Engineer: The target is the DUF218 domain-containing protein from Corynebacterium sp. 13CS0277.

Target sequence: MRPLVILGCKTEGHRPGPALERRLKAALPYALDGRVVVVSGRDEAPIMADWLIARGVDPQHIRQDNRATSTNENLENSLHLATPPWLVVTSDFHAPRVKMWAAHHSLDVEVLTAPTPKRRIPVLYGREILAVVHSTARMAWRRYRRERE

Starting minibinder: NFNSLFKSPSEFLNFVDAVGPITKFPQLILLYFEVKNIKKELKEFDEKFGDGENEEEREEIVEDLKEAQMDYDELAEELA

Folding the sequences together gives this model.
């Protein structure tokens, strides 16, 4: 079975914030299949793990990356915890940036998405478009540097 | 072309770093107005319906406001 990689986002104290909870709910049916589950995000991974365990996921199948602070680091750090191909869970507005970074690393992933409330779609997708511009510039620089090494 | 604009990799990296904050400021503006608009929507909802009416719909507005406010506060703190 493909490892499940769940990307973290904002928490609310010791609980997932609304977007993270939506990701975890979308992931839960796949996490209960007995596959390896990676939870990734600094200070978010323990909260994600606790949420899943409380809902019947076997703790022995959960692996935590508690260090990542960016989408790129989520993928890089998860490589030390599970071998692709992966099922990756994130928010629908974030999926394009995840796919960009996965392609940059030549990672074989399938992105599963959590839905965004309709009221929030214009702003969250608008923010993601702006974030893609920045990520594209960073990737171009990394590719330029690699070609000159 | 970008190659003619930058004489070294460090100049290009400095430009990329400068663009990062620039894209975050428009994001903060989007969130500011989103919070304001959802607050207005909630106020209009409460003027239209009495206590206990359409509580499920009201809770959706409240949750969306909370999430938008959290996103705004996070980005504002990052940019401070």

Analyst: All structures and binding outcomes discussed here are computed predictions, not measurements.

Engineer: On the binder's first helix, Gln27 hydrogen-bonds to target Arg127 and lies against Arg127 and Leu130. What does Gln27 to Met do?

Analyst: It is predicted to impair binding. Met still touches target Arg127, but loses the hydrogen bond and the Leu130 contact. The binder shifts, and its Leu31 leaves Arg127. A similar length apparently cannot replace the polar amide.

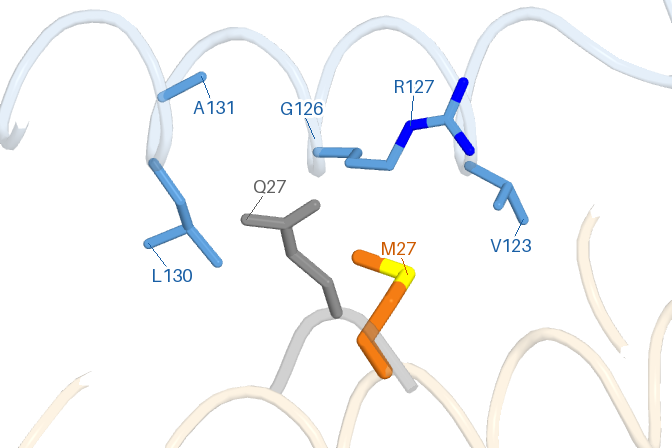
Gln27 to Met near target Arg127 and Leu130, with the old side chain gray, the new one orange and target residues blue. The close-ups each come from a single predicted structure, whose polar contacts are dashed; only those that persist from model to model count as bonds in the text.

Engineer: Binder Asp71, on the second helix, forms a salt bridge with target Arg120. What about Asp71 to Tyr?

Analyst: That candidate comes out far behind in the prediction, with no reliable bound arrangement. Trading a small acid for a neutral ring probably removes an important charge pairing.

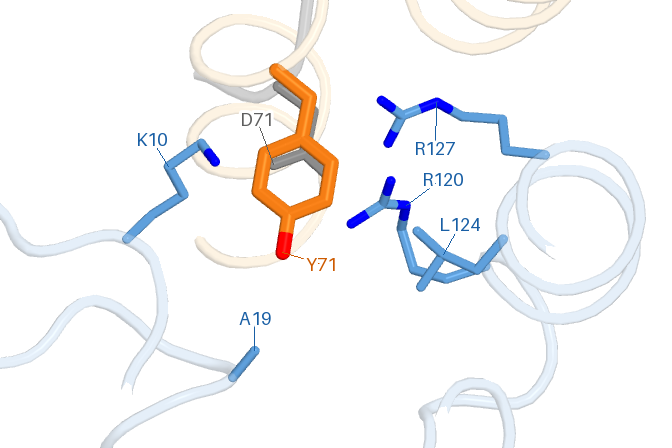
Asp71 to Tyr near target Lys10, Arg120 and Leu124.

Engineer: Suppose Asp71 to Phe comes with Leu30 to Ala. Binder Leu30, on the first helix, only grazes target Val123, Gly126, Arg127 and Leu130.

Analyst: The predicted effect is strongly negative. Phe rests against target Lys10 and Leu124 without the Arg120 salt bridge, while Ala just brushes Val123. Losing the acid may again be the cause, though the mutations cannot be separated here.

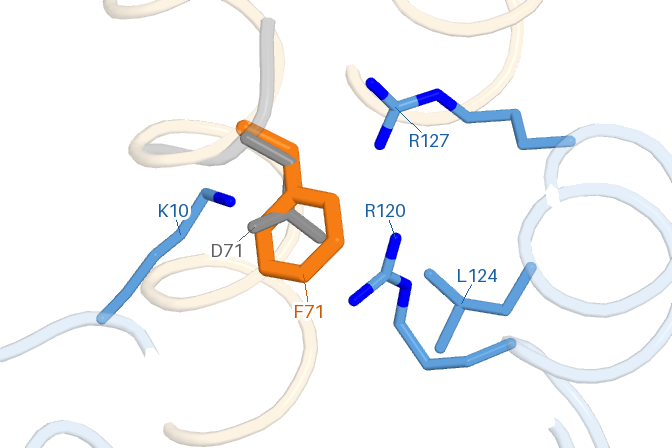
Asp71 to Phe near target Lys10, Arg120 and Leu124.

Engineer: Binder Glu34, on the first helix, makes a salt bridge with target Arg120 and touches Val123. How does Glu34 to Val fare?

Analyst: It is predicted to impair binding severely, and no dependable complex emerges. Val is short and uncharged, so it presumably leaves target Arg120 without a needed partner.

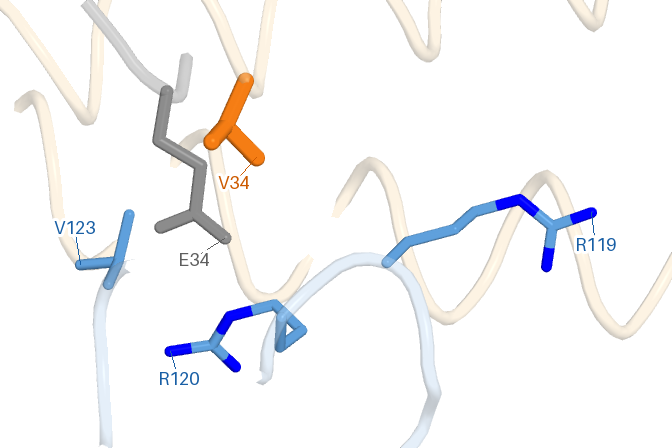
Glu34 to Val near target Arg119, Arg120 and Val123.

Engineer: Pro26, in the binder's first helix, hardly reaches target Leu130. What happens with Pro26 to Ile?

Analyst: It comes out ahead in the prediction and becomes the baseline. Ile settles against target Leu130, while binder Val19 gains contact with target His134, and binder Glu63 with target Pro18. The larger hydrophobic side chain likely suits Leu130, and removing proline may steady the helix.

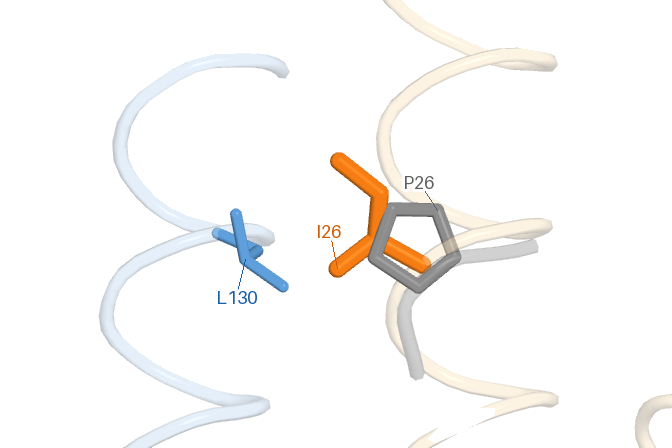
Pro26 to Ile beside target Leu130.

Engineer: Back at binder Gln27, with its hydrogen bond to target Arg127 and contact with Leu130, what about Gln27 to Trp?

Analyst: The predicted effect is large and negative. Trp touches target Arg127 without the hydrogen bond and loses Leu130, as does binder Ile26. The bulky ring may also disturb neighbouring packing.

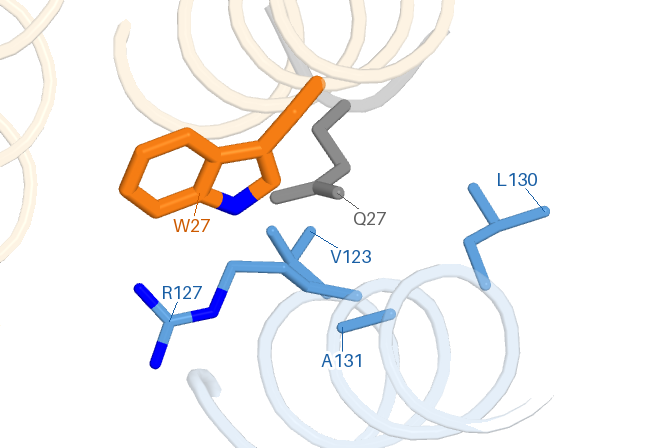
Gln27 to Trp near target Arg127 and Leu130.

Engineer: Binder Ala68, on the second helix, sits just within reach of target Arg120. How does Ala68 to Val compare?

Analyst: It falls behind the baseline in the prediction. Val makes fuller contact with Arg120, but packing is lost between binder Phe12 and target Tyr144, and between binder Lys66 and target Glu12. A branched side chain, less suited to helices, may nudge the binder out of place.

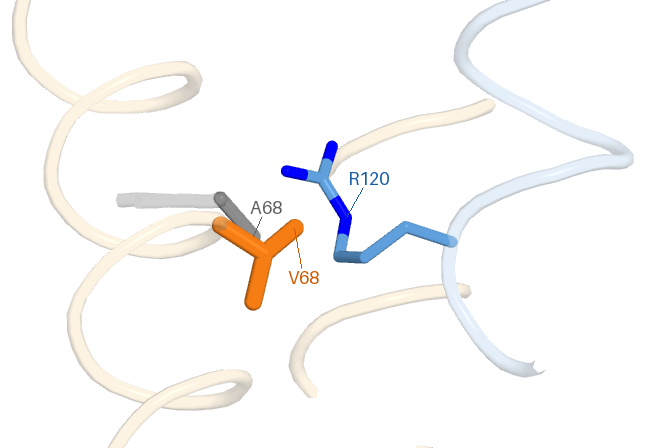
Ala68 to Val beside target Arg120.

Engineer: Leu13, on the binder's first helix, leans on target Trp141. What does Leu13 to Lys give?

Analyst: It is predicted to improve binding and joins the baseline. Lys keeps the Trp141 contact, while binder Asp64 loses touch with target Pro117. The contacts do not explain the gain, although lysine can lay its carbon chain along a ring and leave its charge in water.

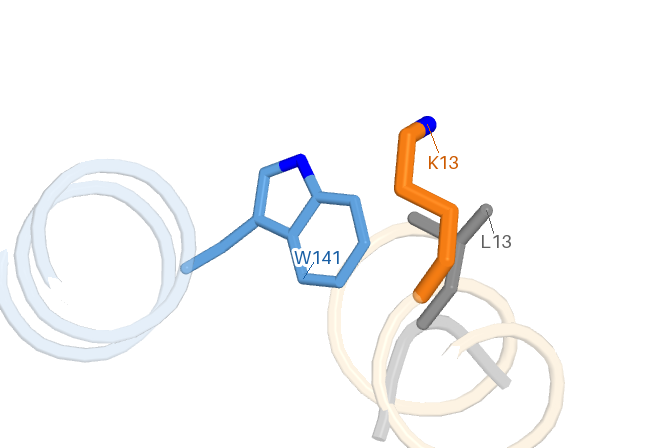
Leu13 to Lys beside target Trp141.

Engineer: And Glu34 to Lys, where the binder meets target Arg120 and Val123?

Analyst: The prediction puts it far behind, without a trustworthy placement. A positive charge replacing the acid would probably repel Arg120.

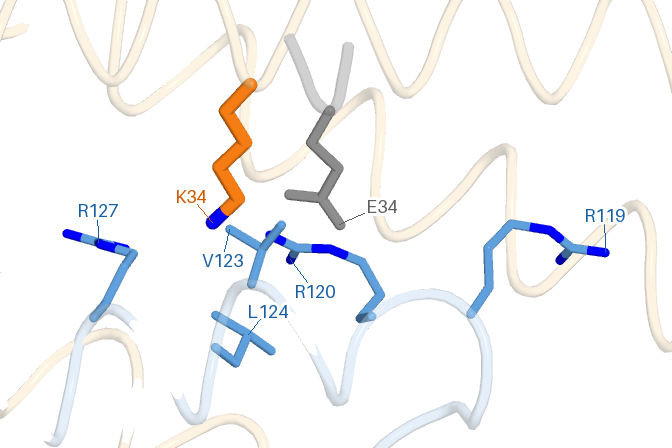
Glu34 to Lys, laid onto the earlier design's pose, near target Arg120 and Val123.

Engineer: Binder Glu67, on the second helix, forms salt bridges with target Arg22 and Arg120 and touches Pro18. What about Glu67 to Tyr?

Analyst: The predicted effect is negative. Tyr hydrogen-bonds to target Glu12 and lies against Gly17 and Pro18, while binder Met70 loses Pro18. The new contacts seem not to repay the lost salt bridges.

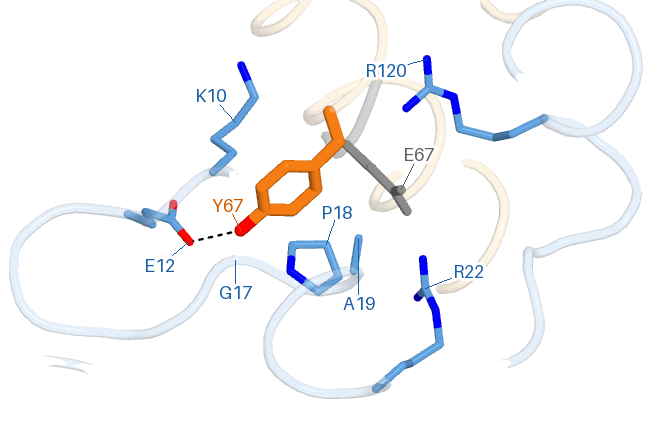
Glu67 to Tyr near target Glu12, Pro18, Arg22 and Arg120.

Engineer: What if Glu34 to Ile replaces the binder's acid beside target Arg120 and Val123?

Analyst: That is predicted to impair binding greatly, leaving the binder's position uncertain. Val, Lys and Ile all lack the negative charge, which suggests that the salt bridge is what matters.

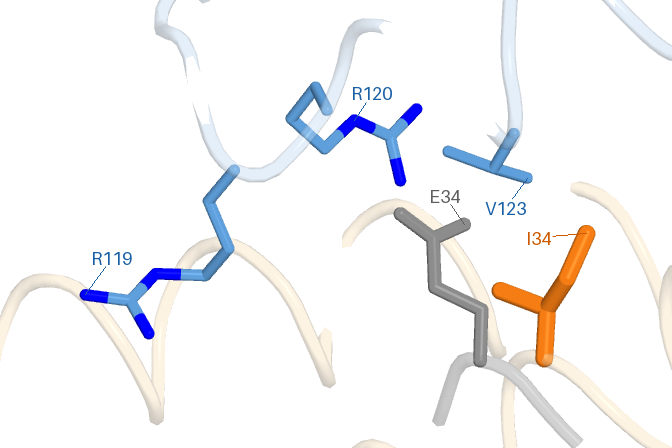
Glu34 to Ile near target Arg120 and Val123.

Engineer: How about Gln27 to His, at the binder position that hydrogen-bonds to target Arg127 and touches Leu130?

Analyst: This candidate lands far behind in the prediction. Like Met and Trp, His stays against Arg127 but loses the hydrogen bond and Leu130, and binder Leu31 separates from Arg127. Polarity alone seems insufficient without glutamine's reach and geometry.

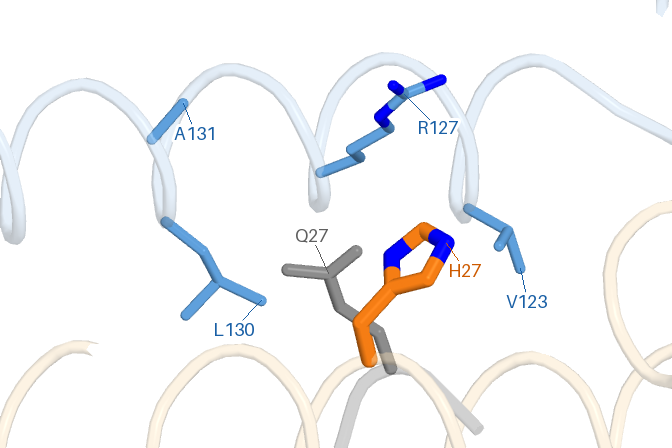
Gln27 to His near target Arg127 and Leu130.

Engineer: Consider Phe2 to Asn together with Glu34 to Lys. Binder Phe2 is in a loop with no lasting target contact, and Glu34 pairs with target Arg120.

Analyst: The predicted effect is strongly negative, with no credible docked arrangement. Glu34 to Lys does that alone, so this says little about Asn2.

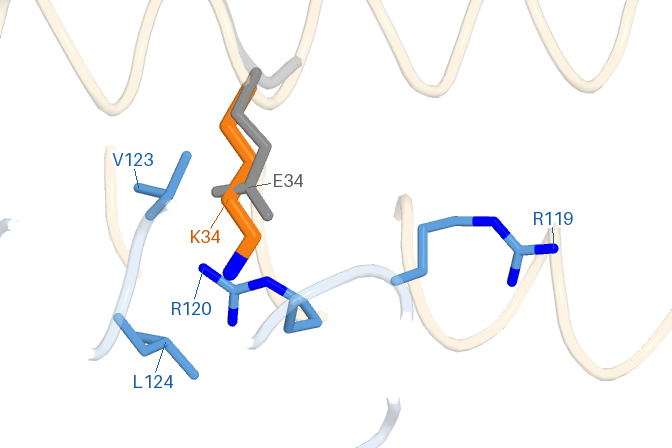
Glu34 to Lys, overlaid on the earlier design's pose, near target Arg119, Arg120 and Val123.

Engineer: Binder Glu60, on the second helix, skims target Arg119. What does Glu60 to Tyr do?

Analyst: Predicted binding is essentially unchanged, so the baseline keeps Glu. Tyr also only skims Arg119, which gains a salt bridge with binder Glu57. The position looks peripheral.

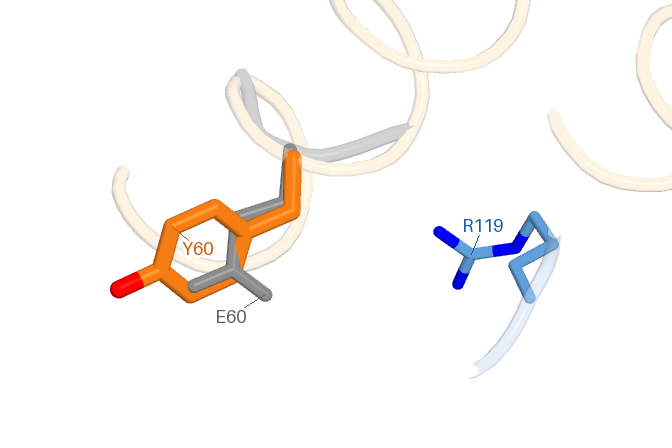
Glu60 to Tyr beside target Arg119.

Engineer: Leu31, on the binder's first helix, rests against target Val123 and Arg127. What about Leu31 to Thr?

Analyst: It comes out about level in the prediction and is not carried forward. Thr makes only glancing contact with those residues, so close packing here appears dispensable.

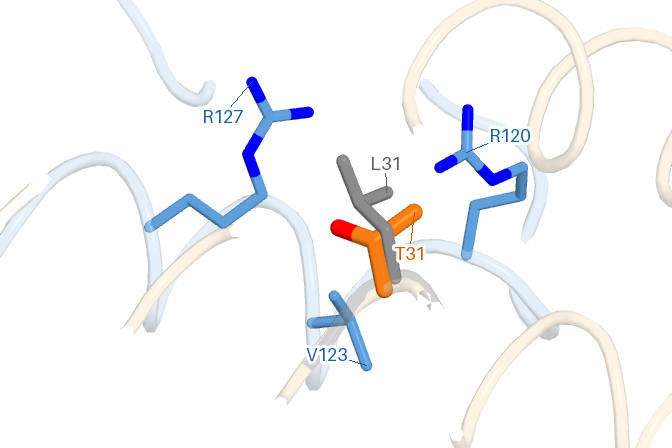
Leu31 to Thr near target Val123 and Arg127.

Engineer: Binder Asn3, in a loop, touches target Tyr144, and binder Lys13 touches target Trp141. How does Asn3 to Phe with Lys13 to Leu fare?

Analyst: The pair is predicted to impair binding. Both positions keep their partners, so the contacts offer no explanation. Undoing the earlier Lys13 gain plausibly contributes, and the effect of Phe3 alone is unknown.

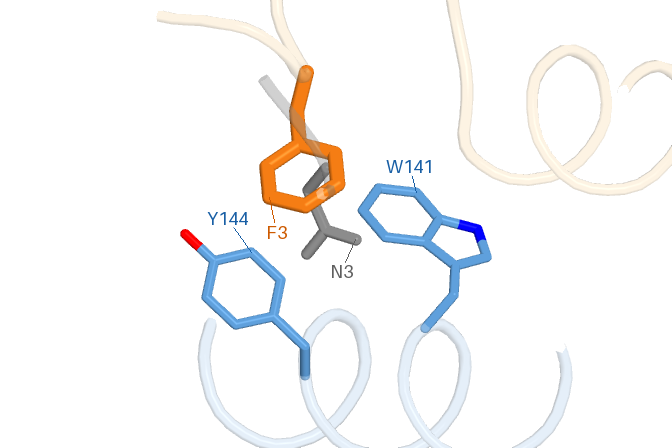
Asn3 to Phe, with the old binder laid onto the new pose, near target Trp141 and Tyr144.

Engineer: In the binder's first helix, Pro9 touches target Tyr144, while Pro21 has no persistent target contact. What about Pro9 to Leu with Pro21 to Leu?

Analyst: The predicted effect is positive, and both enter the baseline. Leu9 nestles against target Trp141, Tyr144 and Arg145, with a backbone hydrogen bond to Trp141, while Leu21 still has no steady partner. Binder Val16 gains a backbone hydrogen bond to target His134, and binder Thr23 reaches target Val133. Broader packing or a more regular helix could be responsible, but neither mutation can be credited alone.

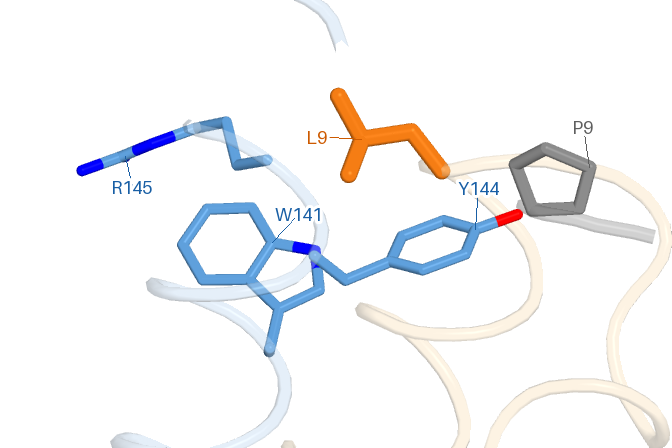
Pro9 to Leu near target Trp141, Tyr144 and Arg145.

Engineer: Which design is best overall?

Analyst: The one carrying Pro26 to Ile, Leu13 to Lys, Pro9 to Leu and Pro21 to Leu. It comes out far ahead of the start in the prediction, with a confidently modelled interface.

Its sequence is: NFNSLFKSLSEFKNFVDAVGLITKFIQLILLYFEVKNIKKELKEFDEKFGDGENEEEREEIVEDLKEAQMDYDELAEELA

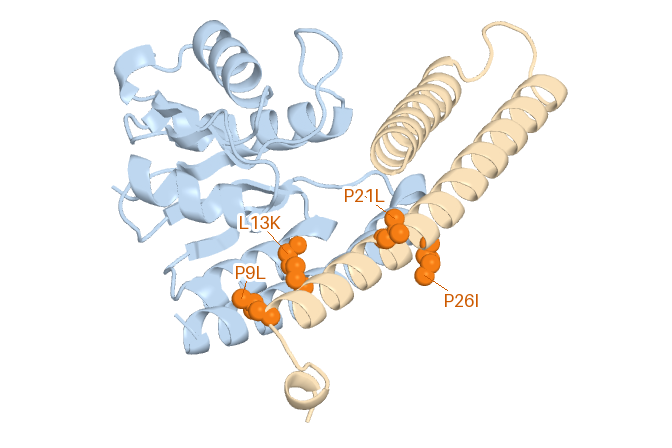
The whole final complex, with the target pale blue, the binder pale orange and side chains that differ from the start as orange spheres.

Engineer: So what does this target want from a binder?

Analyst: The predictions favor acids facing its basic patch: binder Glu34, Glu67 and Asp71 around target Arg120, with Glu67 also reaching target Arg22 and Asp71 reaching target Lys10. Binder Glu41 and Asp64 pair with target Arg119, though no candidate tests them. At binder position 27, they favor Gln, which hydrogen-bonds to target Arg127.

Along the target helix from Leu130 to Tyr144, they favor mostly hydrophobic packing, with binder Ile26 against Leu130, and Leu9, Phe12 and Val16 around Trp141. Binder position 13 does better with Lys than Leu, and replacing the first helix's prolines appears helpful, although positions 9 and 21 are only judged together. Binder positions 31 and 60 tolerate the mutations tried.

The predictions argue against removing or reversing the charges around target Arg120, replacing binder Gln27, or enlarging binder Ala68 to Val. In these candidates, new packing never makes up for a lost salt bridge.